The target is an acyl carrier protein from Bacillales, one of the small proteins that carry growing acyl chains between enzymes. The binder is an antibody Fv, numbered sequentially along each chain.

Target sequence: MSVKKQVCVLLSDQGCGVLPVDEIGEDMGLFEIGFDSLRYMEFIVLLEEHYGIQWPDDALEISSATKVKDMIGVLEGCL

Starting antibody: VH: EVQLVQSGAEVKKPGSSVKVSCKASGYTFTSYRMHWVRQAPGQGLEWIGYINPSSGTTKYAQKFQGRVTLTSDKSTSTAYMELSSLRSEDTAVYYCARGDRRETIMDVWGQGTTVTVSS VL: DIQMTQSPSSLSASVGDRVTITCRASEHVIIFVSWYQQKPGKVPKLLIYNADDLEEGVPSRFSGSGSGTDFTLTISSLQPEDVATYYCQHNFLNPRTFGQGTRLEIK

The site spans the target's opening residues and first helix (M1 to Q14), a helix end and the turn after it (L46 to G52), and the C-terminal E76 and L79. Every structure here is computed, as is every verdict on whether a mutation strengthens, weakens or preserves binding. Each mutant is built on the best design so far, the incumbent, and compared with it.

We begin with light-chain F92Y in CDR-L3, where the phenylalanine rests against the target's L46 and makes a backbone hydrogen bond to H50. Where this mutation is made, predicted affinity climbs, and the mutant becomes the incumbent. Tyrosine keeps the same contacts, so they don't explain the gain, though its hydroxyl may suit a partly exposed spot.

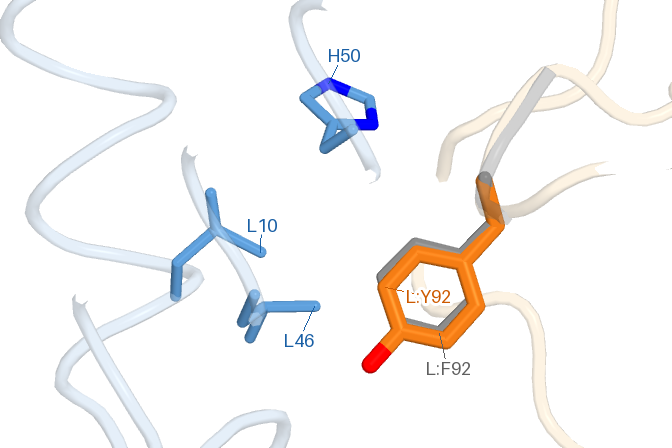
Light-chain F92Y beside the target's L10, L46 and H50, with the old side chain gray, the new one orange and target residues blue. Throughout, dashed lines are the polar contacts of just the one model drawn; the description keeps to bonds found in a majority of the models.

Next come heavy-chain T104L and light-chain N94G. The threonine, in CDR-H3, lies against the target's H50 and Y51, while the asparagine touches E49 and bonds to it through its backbone. The pair leaves the modelled hold on the target tighter, and both are kept. Leucine meets the same rings, plausibly covering them better with its larger nonpolar surface. Glycine makes no lasting contact, and light-chain I31 shifts from the target's M1 to K5 and V9. Either mutation could be responsible.

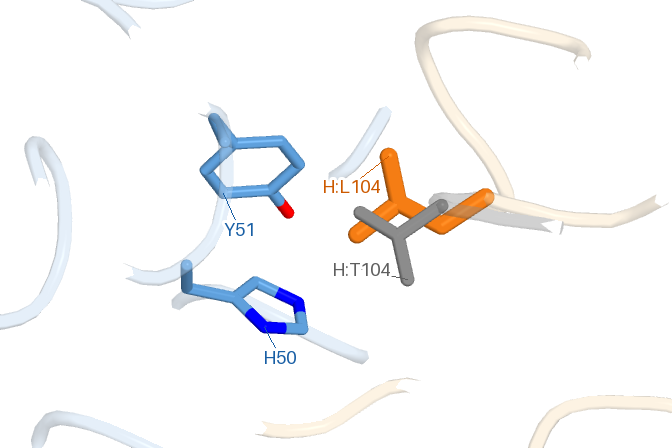
Heavy-chain T104L with the target's H50 and Y51.

Heavy-chain R33G/L104I is paired with light-chain F32L. R33 hydrogen-bonds to the backbone of the target's Y51, L104 covers H50 and Y51, and F32 sits among Q6, L10 and H50. When you put these in, predicted affinity falls sharply, and no reliable binding pose emerges. Removing one side chain and shrinking a central aromatic may strip away too much support.

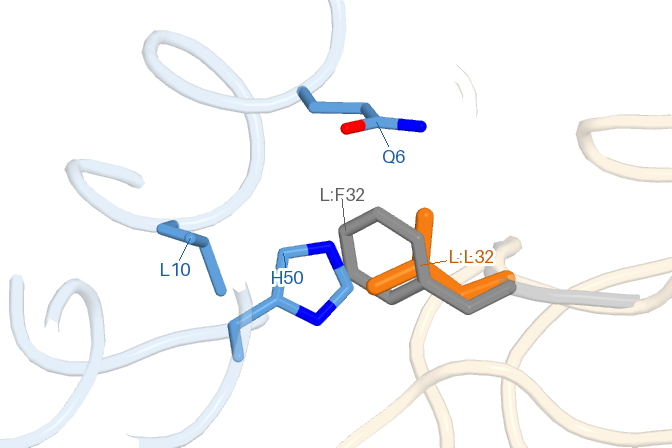
Light-chain F32L with the target's Q6, L10 and H50.

Heavy-chain R33F/R102Y comes with light-chain I30L. R33 bonds to the target's Y51 backbone; R102 touches V3 and L79, hydrogen-bonds with M1 and Q6, and forms a salt bridge with E76; I30 meets V9 and Q14. With these mutations, computed affinity climbs, and all three carry forward. F33 settles against G52, Y102 retains V3, L79 and the backbone bond to Q6, and L30 adds L10. Nonpolar packing seems to make up for the lost salt bridge.

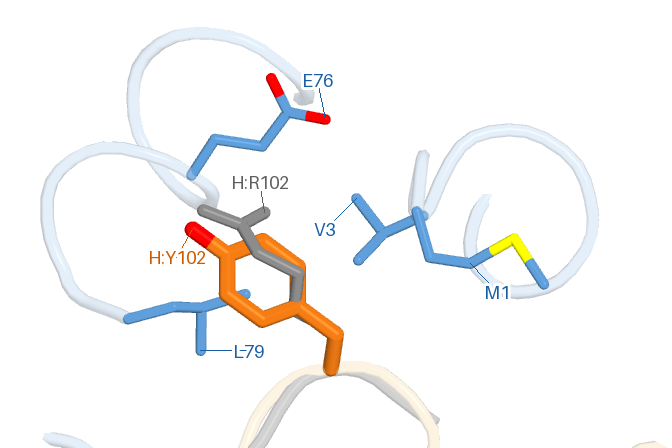
Heavy-chain R102Y with the target's M1, V3, E76 and L79.

Heavy-chain F33V/R101N and light-chain D53I replace residues touching the target's G52, L79 and K5 respectively, the last through a salt bridge. They leave the predicted grip much looser. V33 and I53 lose touch with the target, and N101 only grazes Y51 and L79. The shorter heavy-chain residues probably lack reach, and isoleucine cannot answer a lysine's charge.

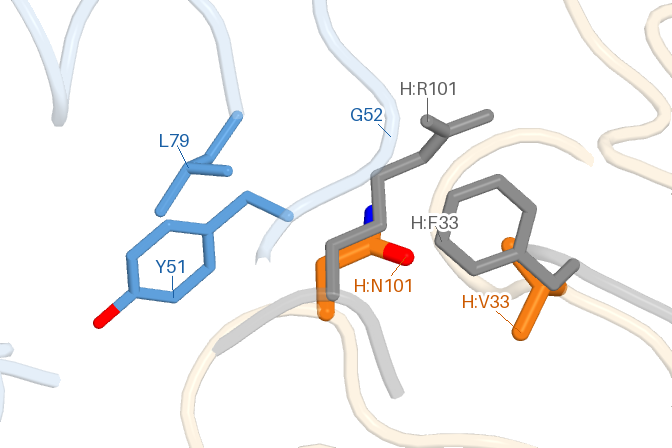
Heavy-chain R101N and F33V with the target's Y51, G52 and L79.

Light-chain F32Q/D53Y/Y92L alters the ring against the target's Q6, L10 and H50, the salt bridge to K5, and the ring against L46. Put these in and predicted affinity plunges, with no trustworthy pose. Giving up both rings and a charge pair is a plausible cause, but their shares can't be separated.

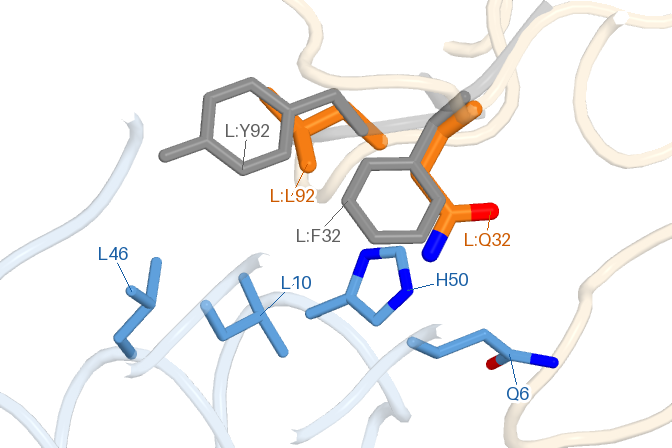
Light-chain F32Q and Y92L, laid onto the earlier design's pose, with the target's Q6, L10, L46 and H50.

In heavy-chain Y102R/L104R with light-chain L30W, the outgoing residues cover the target's V3 and L79, H50 and Y51, and V9, L10 and Q14. Where they are replaced, modelled affinity drops steeply and the complex cannot be placed with confidence. Earlier incumbents had arginine at 102, so suspicion falls more on the charge at 104 or the bulk at 30.

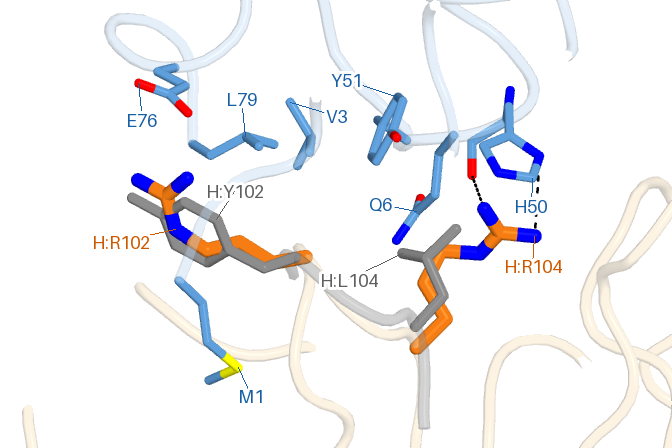
Heavy-chain Y102R and L104R with the target's M1, V3, Q6, H50, Y51, E76 and L79.

Light-chain L30I/Y92H/L93R changes the leucine on the target's V9, L10 and Q14, the tyrosine on L46, and the leucine along L46, E49 and H50. This leaves the predicted hold far looser. R93 gains a salt bridge to E49, but I30 lets go of L10, H92 loses L46, and light-chain I31 and F32 shed contacts with the first helix. The new charge pair apparently can't repay that lost packing.

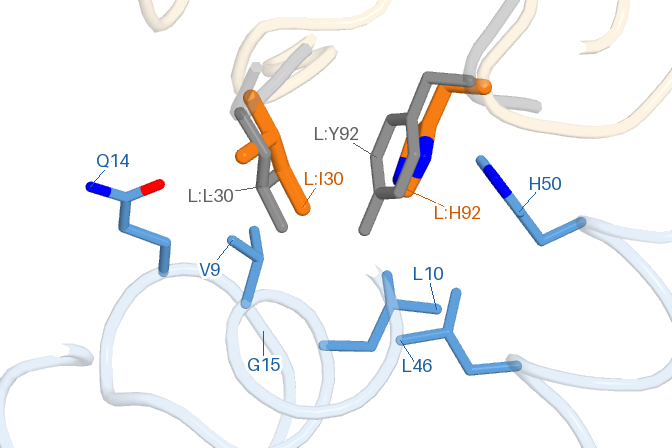
Light-chain L30I and Y92H with the target's V9, L10, Q14, G15, L46 and H50.

Heavy-chain L104F and light-chain L30R replace the leucines on the target's H50 and Y51 and on V9, L10 and Q14. When you introduce them, computed affinity falls a long way. F104 keeps its partners, but R30 bonds to Q14's backbone and abandons V9 and L10, nonpolar residues ill suited to arginine. CDR-L3 also loses hydrogen bonds to H50 and its contact with L46, suggesting a wider disturbance.

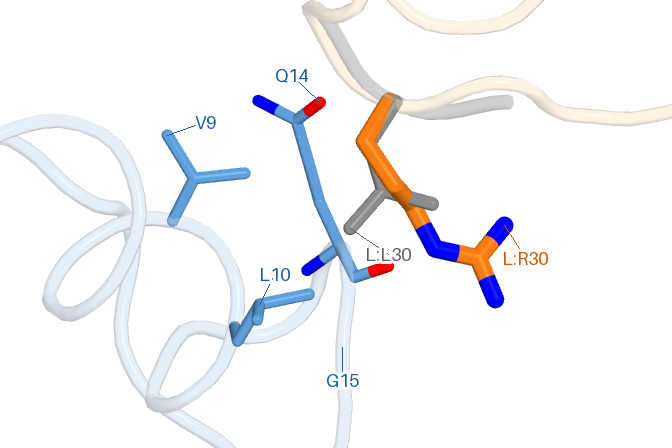
Light-chain L30R with the target's V9, L10, Q14 and G15.

Heavy-chain E103R joins light-chain L93S/P95T. E103 only brushes the target's M1 and Q6, L93 lies along L46, E49 and H50, and P95 has no lasting contact. Here predicted affinity climbs, giving a new incumbent. S93 hydrogen-bonds to E49 and, through its backbone, to H50, while light-chain G94 gains a backbone bond with E49. Light-chain Y92 and R96 give up their bonds to H50. R103 and T95 contribute little direct contact, so a better-seated CDR-L3 is a reasonable guess.

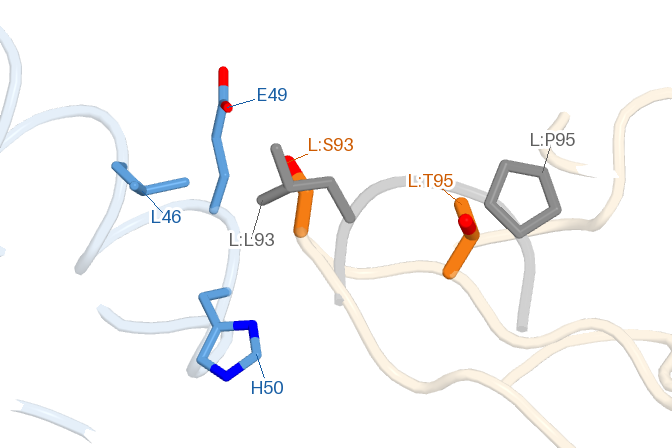
Light-chain L93S and P95T with the target's L46, E49 and H50.

Heavy-chain Y102V and light-chain Y92H/S93Y swap the tyrosine spanning the target's M1, V3 and L79, the tyrosine on L46, and the serine bonded to E49 and H50. They leave the modelled grip looser. H92 keeps L46 and bonds to H50, but V102 no longer reaches L79, and Y93 trades the serine's bonds for contact with L46. Those losses likely outweigh the gains.

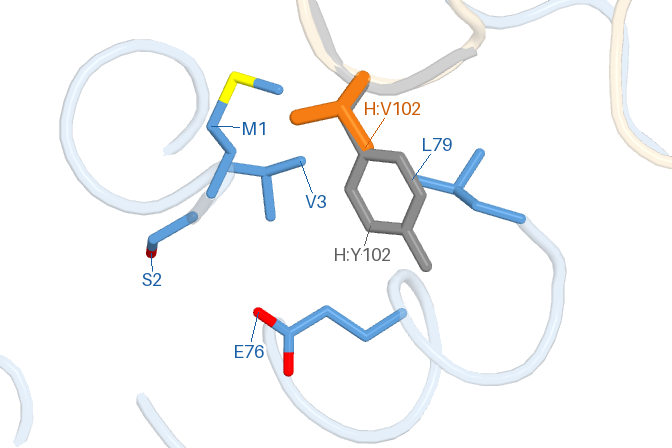
Heavy-chain Y102V with the target's M1, S2, V3, E76 and L79.

Heavy-chain Y102F and light-chain F32V/Y92F alter the rings facing the target's M1, V3 and L79, then Q6, L10 and H50, then L46. With these in place, predicted affinity collapses and no dependable pose is found. F32V is the most drastic change and the natural suspect, although both tyrosine hydroxyls go too.

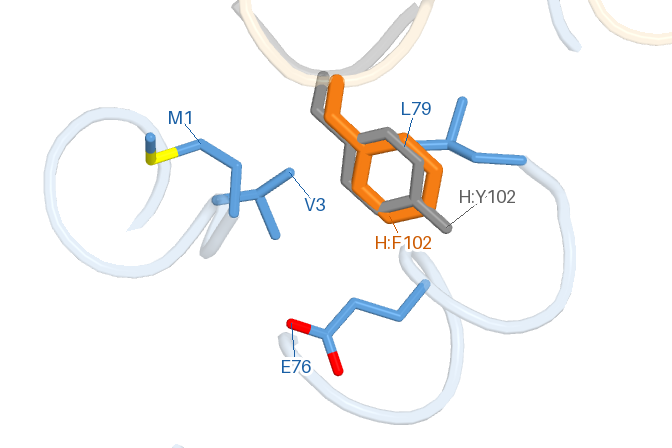
Heavy-chain Y102F with the target's M1, V3, E76 and L79.

Heavy-chain L104N and light-chain L30T/S93H put polar residues in place of the leucines on the target's H50 and Y51 and on V9, L10 and Q14, and replace the serine bonded to E49 and H50. Where this is done, computed affinity declines. H93 preserves the serine's bonds, but N104 exchanges ring packing for a hydrogen bond to H50, T30 misses L10, and light-chain Y92 leaves L46. Reduced nonpolar contact is the likely cost.

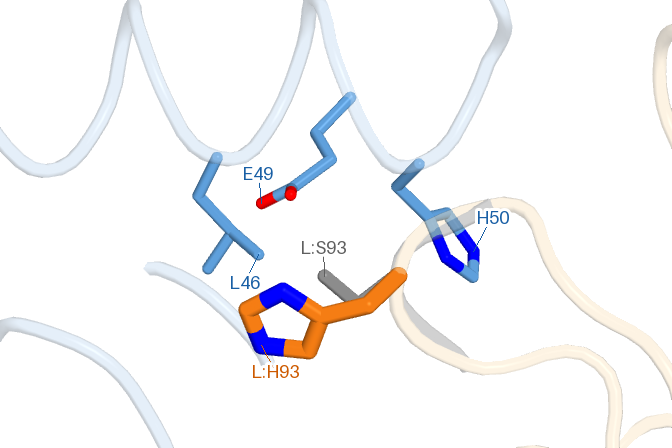
Light-chain S93H with the target's L46, E49 and H50.

Heavy-chain L104V and light-chain L30M/F32N revisit those two leucines, along with the ring among the target's Q6, L10 and H50. The set leaves the predicted hold looser. V104 and M30 keep their partners, while N32 bonds to Q6 and touches H50 but loses L10. Heavy-chain Y102 and light-chain N50 also lose their bonds to Q6, hinting that the ring helps organize its surroundings.

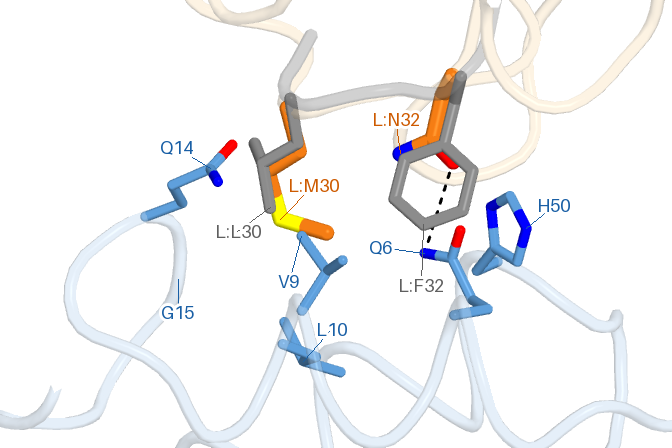
Light-chain L30M and F32N with the target's Q6, V9, L10, Q14, G15 and H50.

Heavy-chain R103L replaces a residue that only skims the target's Q6. When you put it in, predicted affinity holds about level, and the incumbent stays. Leucine picks up M1 and heavy-chain R101 bonds to the backbone of C78, to no clear benefit. The positive charge at 103 seems dispensable.

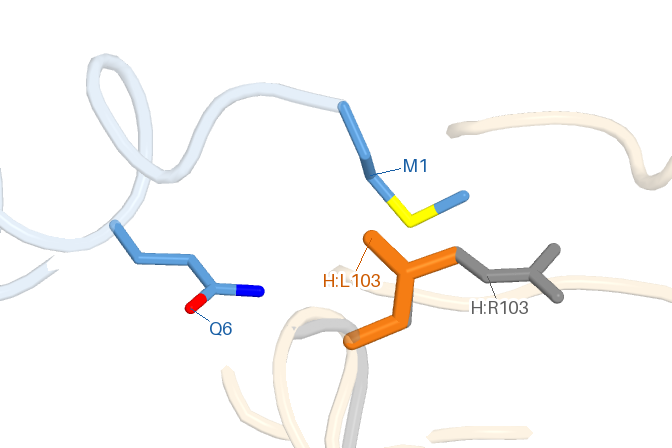
Heavy-chain R103L with the target's M1 and Q6.

Heavy-chain R101Y and light-chain N50R change the arginine resting on the target's L79 and the asparagine hydrogen-bonded to Q6. Where both are made, modelled affinity tumbles, and the pose becomes uncertain. An arginine near K5 could be repelled, or the rigid tyrosine may fit poorly, but neither is tested alone.

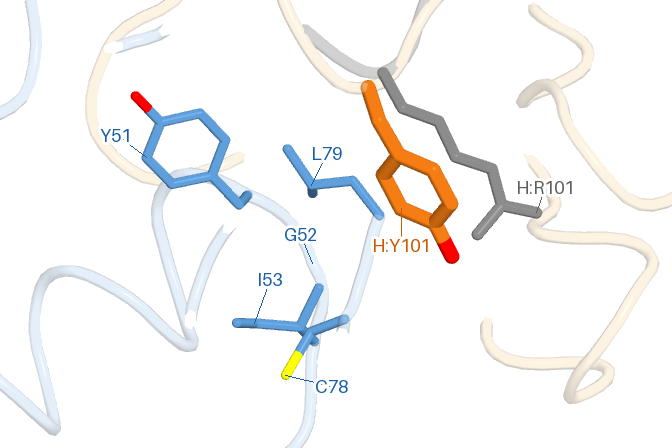
Heavy-chain R101Y, laid onto the earlier design's pose, with the target's Y51, G52, I53, C78 and L79.

Heavy-chain F33L and light-chain N50D/G94Y replace the ring on the target's Y51 and G52, the asparagine on Q6, and the glycine bonded to E49's backbone. They leave the computed grip looser. D50 maintains the Q6 bond, but L33 makes only glancing contact, and Y94 leans on E49 without the backbone bond. These last two changes seem the likelier causes.

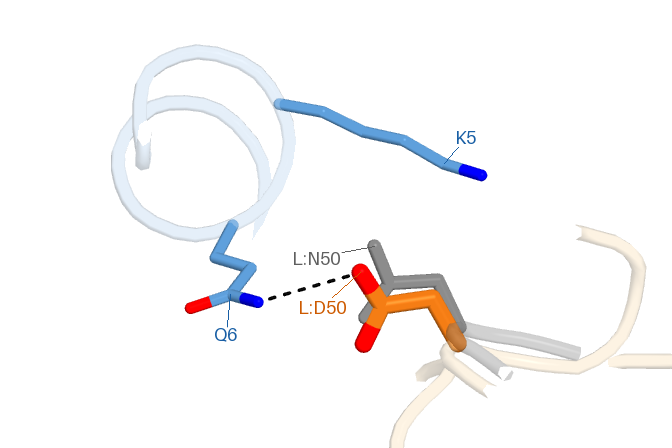
Light-chain N50D with the target's K5 and Q6.

Heavy-chain Y102R/L104Q and light-chain G94P change the contacts with the target's M1, V3 and L79, with H50 and Y51, and with E49's backbone. When you add them, predicted affinity falls heavily. R102 regains the E76 salt bridge but loses M1, and Q104 stays against the rings. Proline has no backbone NH to donate, and the bonds from G94 to E49 and light-chain S93 to H50 both vanish, suggesting a distorted loop.

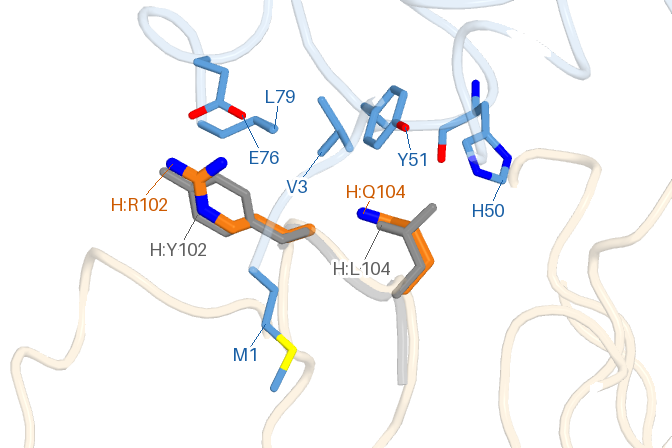
Heavy-chain Y102R and L104Q with the target's M1, V3, H50, Y51, E76 and L79.

The best design overall combines heavy-chain R33F/R102Y/E103R/T104L with light-chain I30L/F92Y/L93S/N94G/P95T. It has a confidently modelled interface and is predicted to bind far better than the start.

Final antibody: VH: EVQLVQSGAEVKKPGSSVKVSCKASGYTFTSYFMHWVRQAPGQGLEWIGYINPSSGTTKYAQKFQGRVTLTSDKSTSTAYMELSSLRSEDTAVYYCARGDRYRLIMDVWGQGTTVTVSS VL: DIQMTQSPSSLSASVGDRVTITCRASEHVLIFVSWYQQKPGKVPKLLIYNADDLEEGVPSRFSGSGSGTDFTLTISSLQPEDVATYYCQHNYSGTRTFGQGTRLEIK

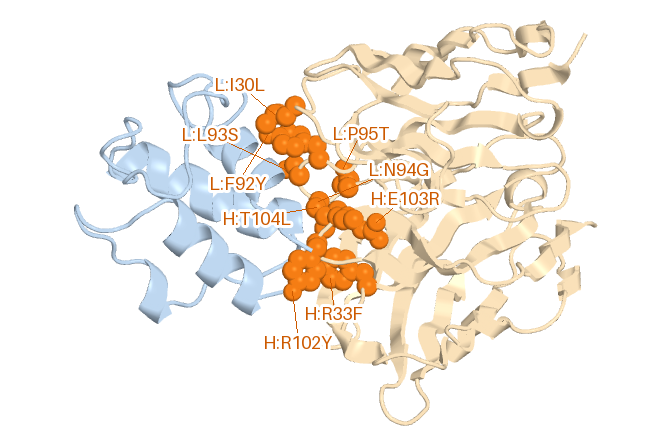
The final complex, with the target pale blue, the binder pale orange and side chains that differ from the start as orange spheres.

Most mutations came in groups, so individual preferences are inferences. The predictions favor nonpolar coverage from the heavy chain: F33 on the target's Y51 and G52, Y102 across M1, V3 and L79, and a mid-sized L104 on H50 and Y51, with the long R101 also reaching L79. From the light chain they favor L30 on V9 and L10, the F32 ring among Q6, L10 and H50, and Y92 on L46.

Around that core, they favor light-chain D52 and D53 opposite the target's K5, N50 bonding to Q6, and the small S93 and G94 bonding to E49 and H50. Heavy-chain 103 appears tolerant. They argue against shrinking the aromatics, placing polar or very bulky residues at light-chain 30 or heavy-chain 104, stiffening or enlarging light-chain 94, and sacrificing packing for a salt bridge to the target's E49 or E76.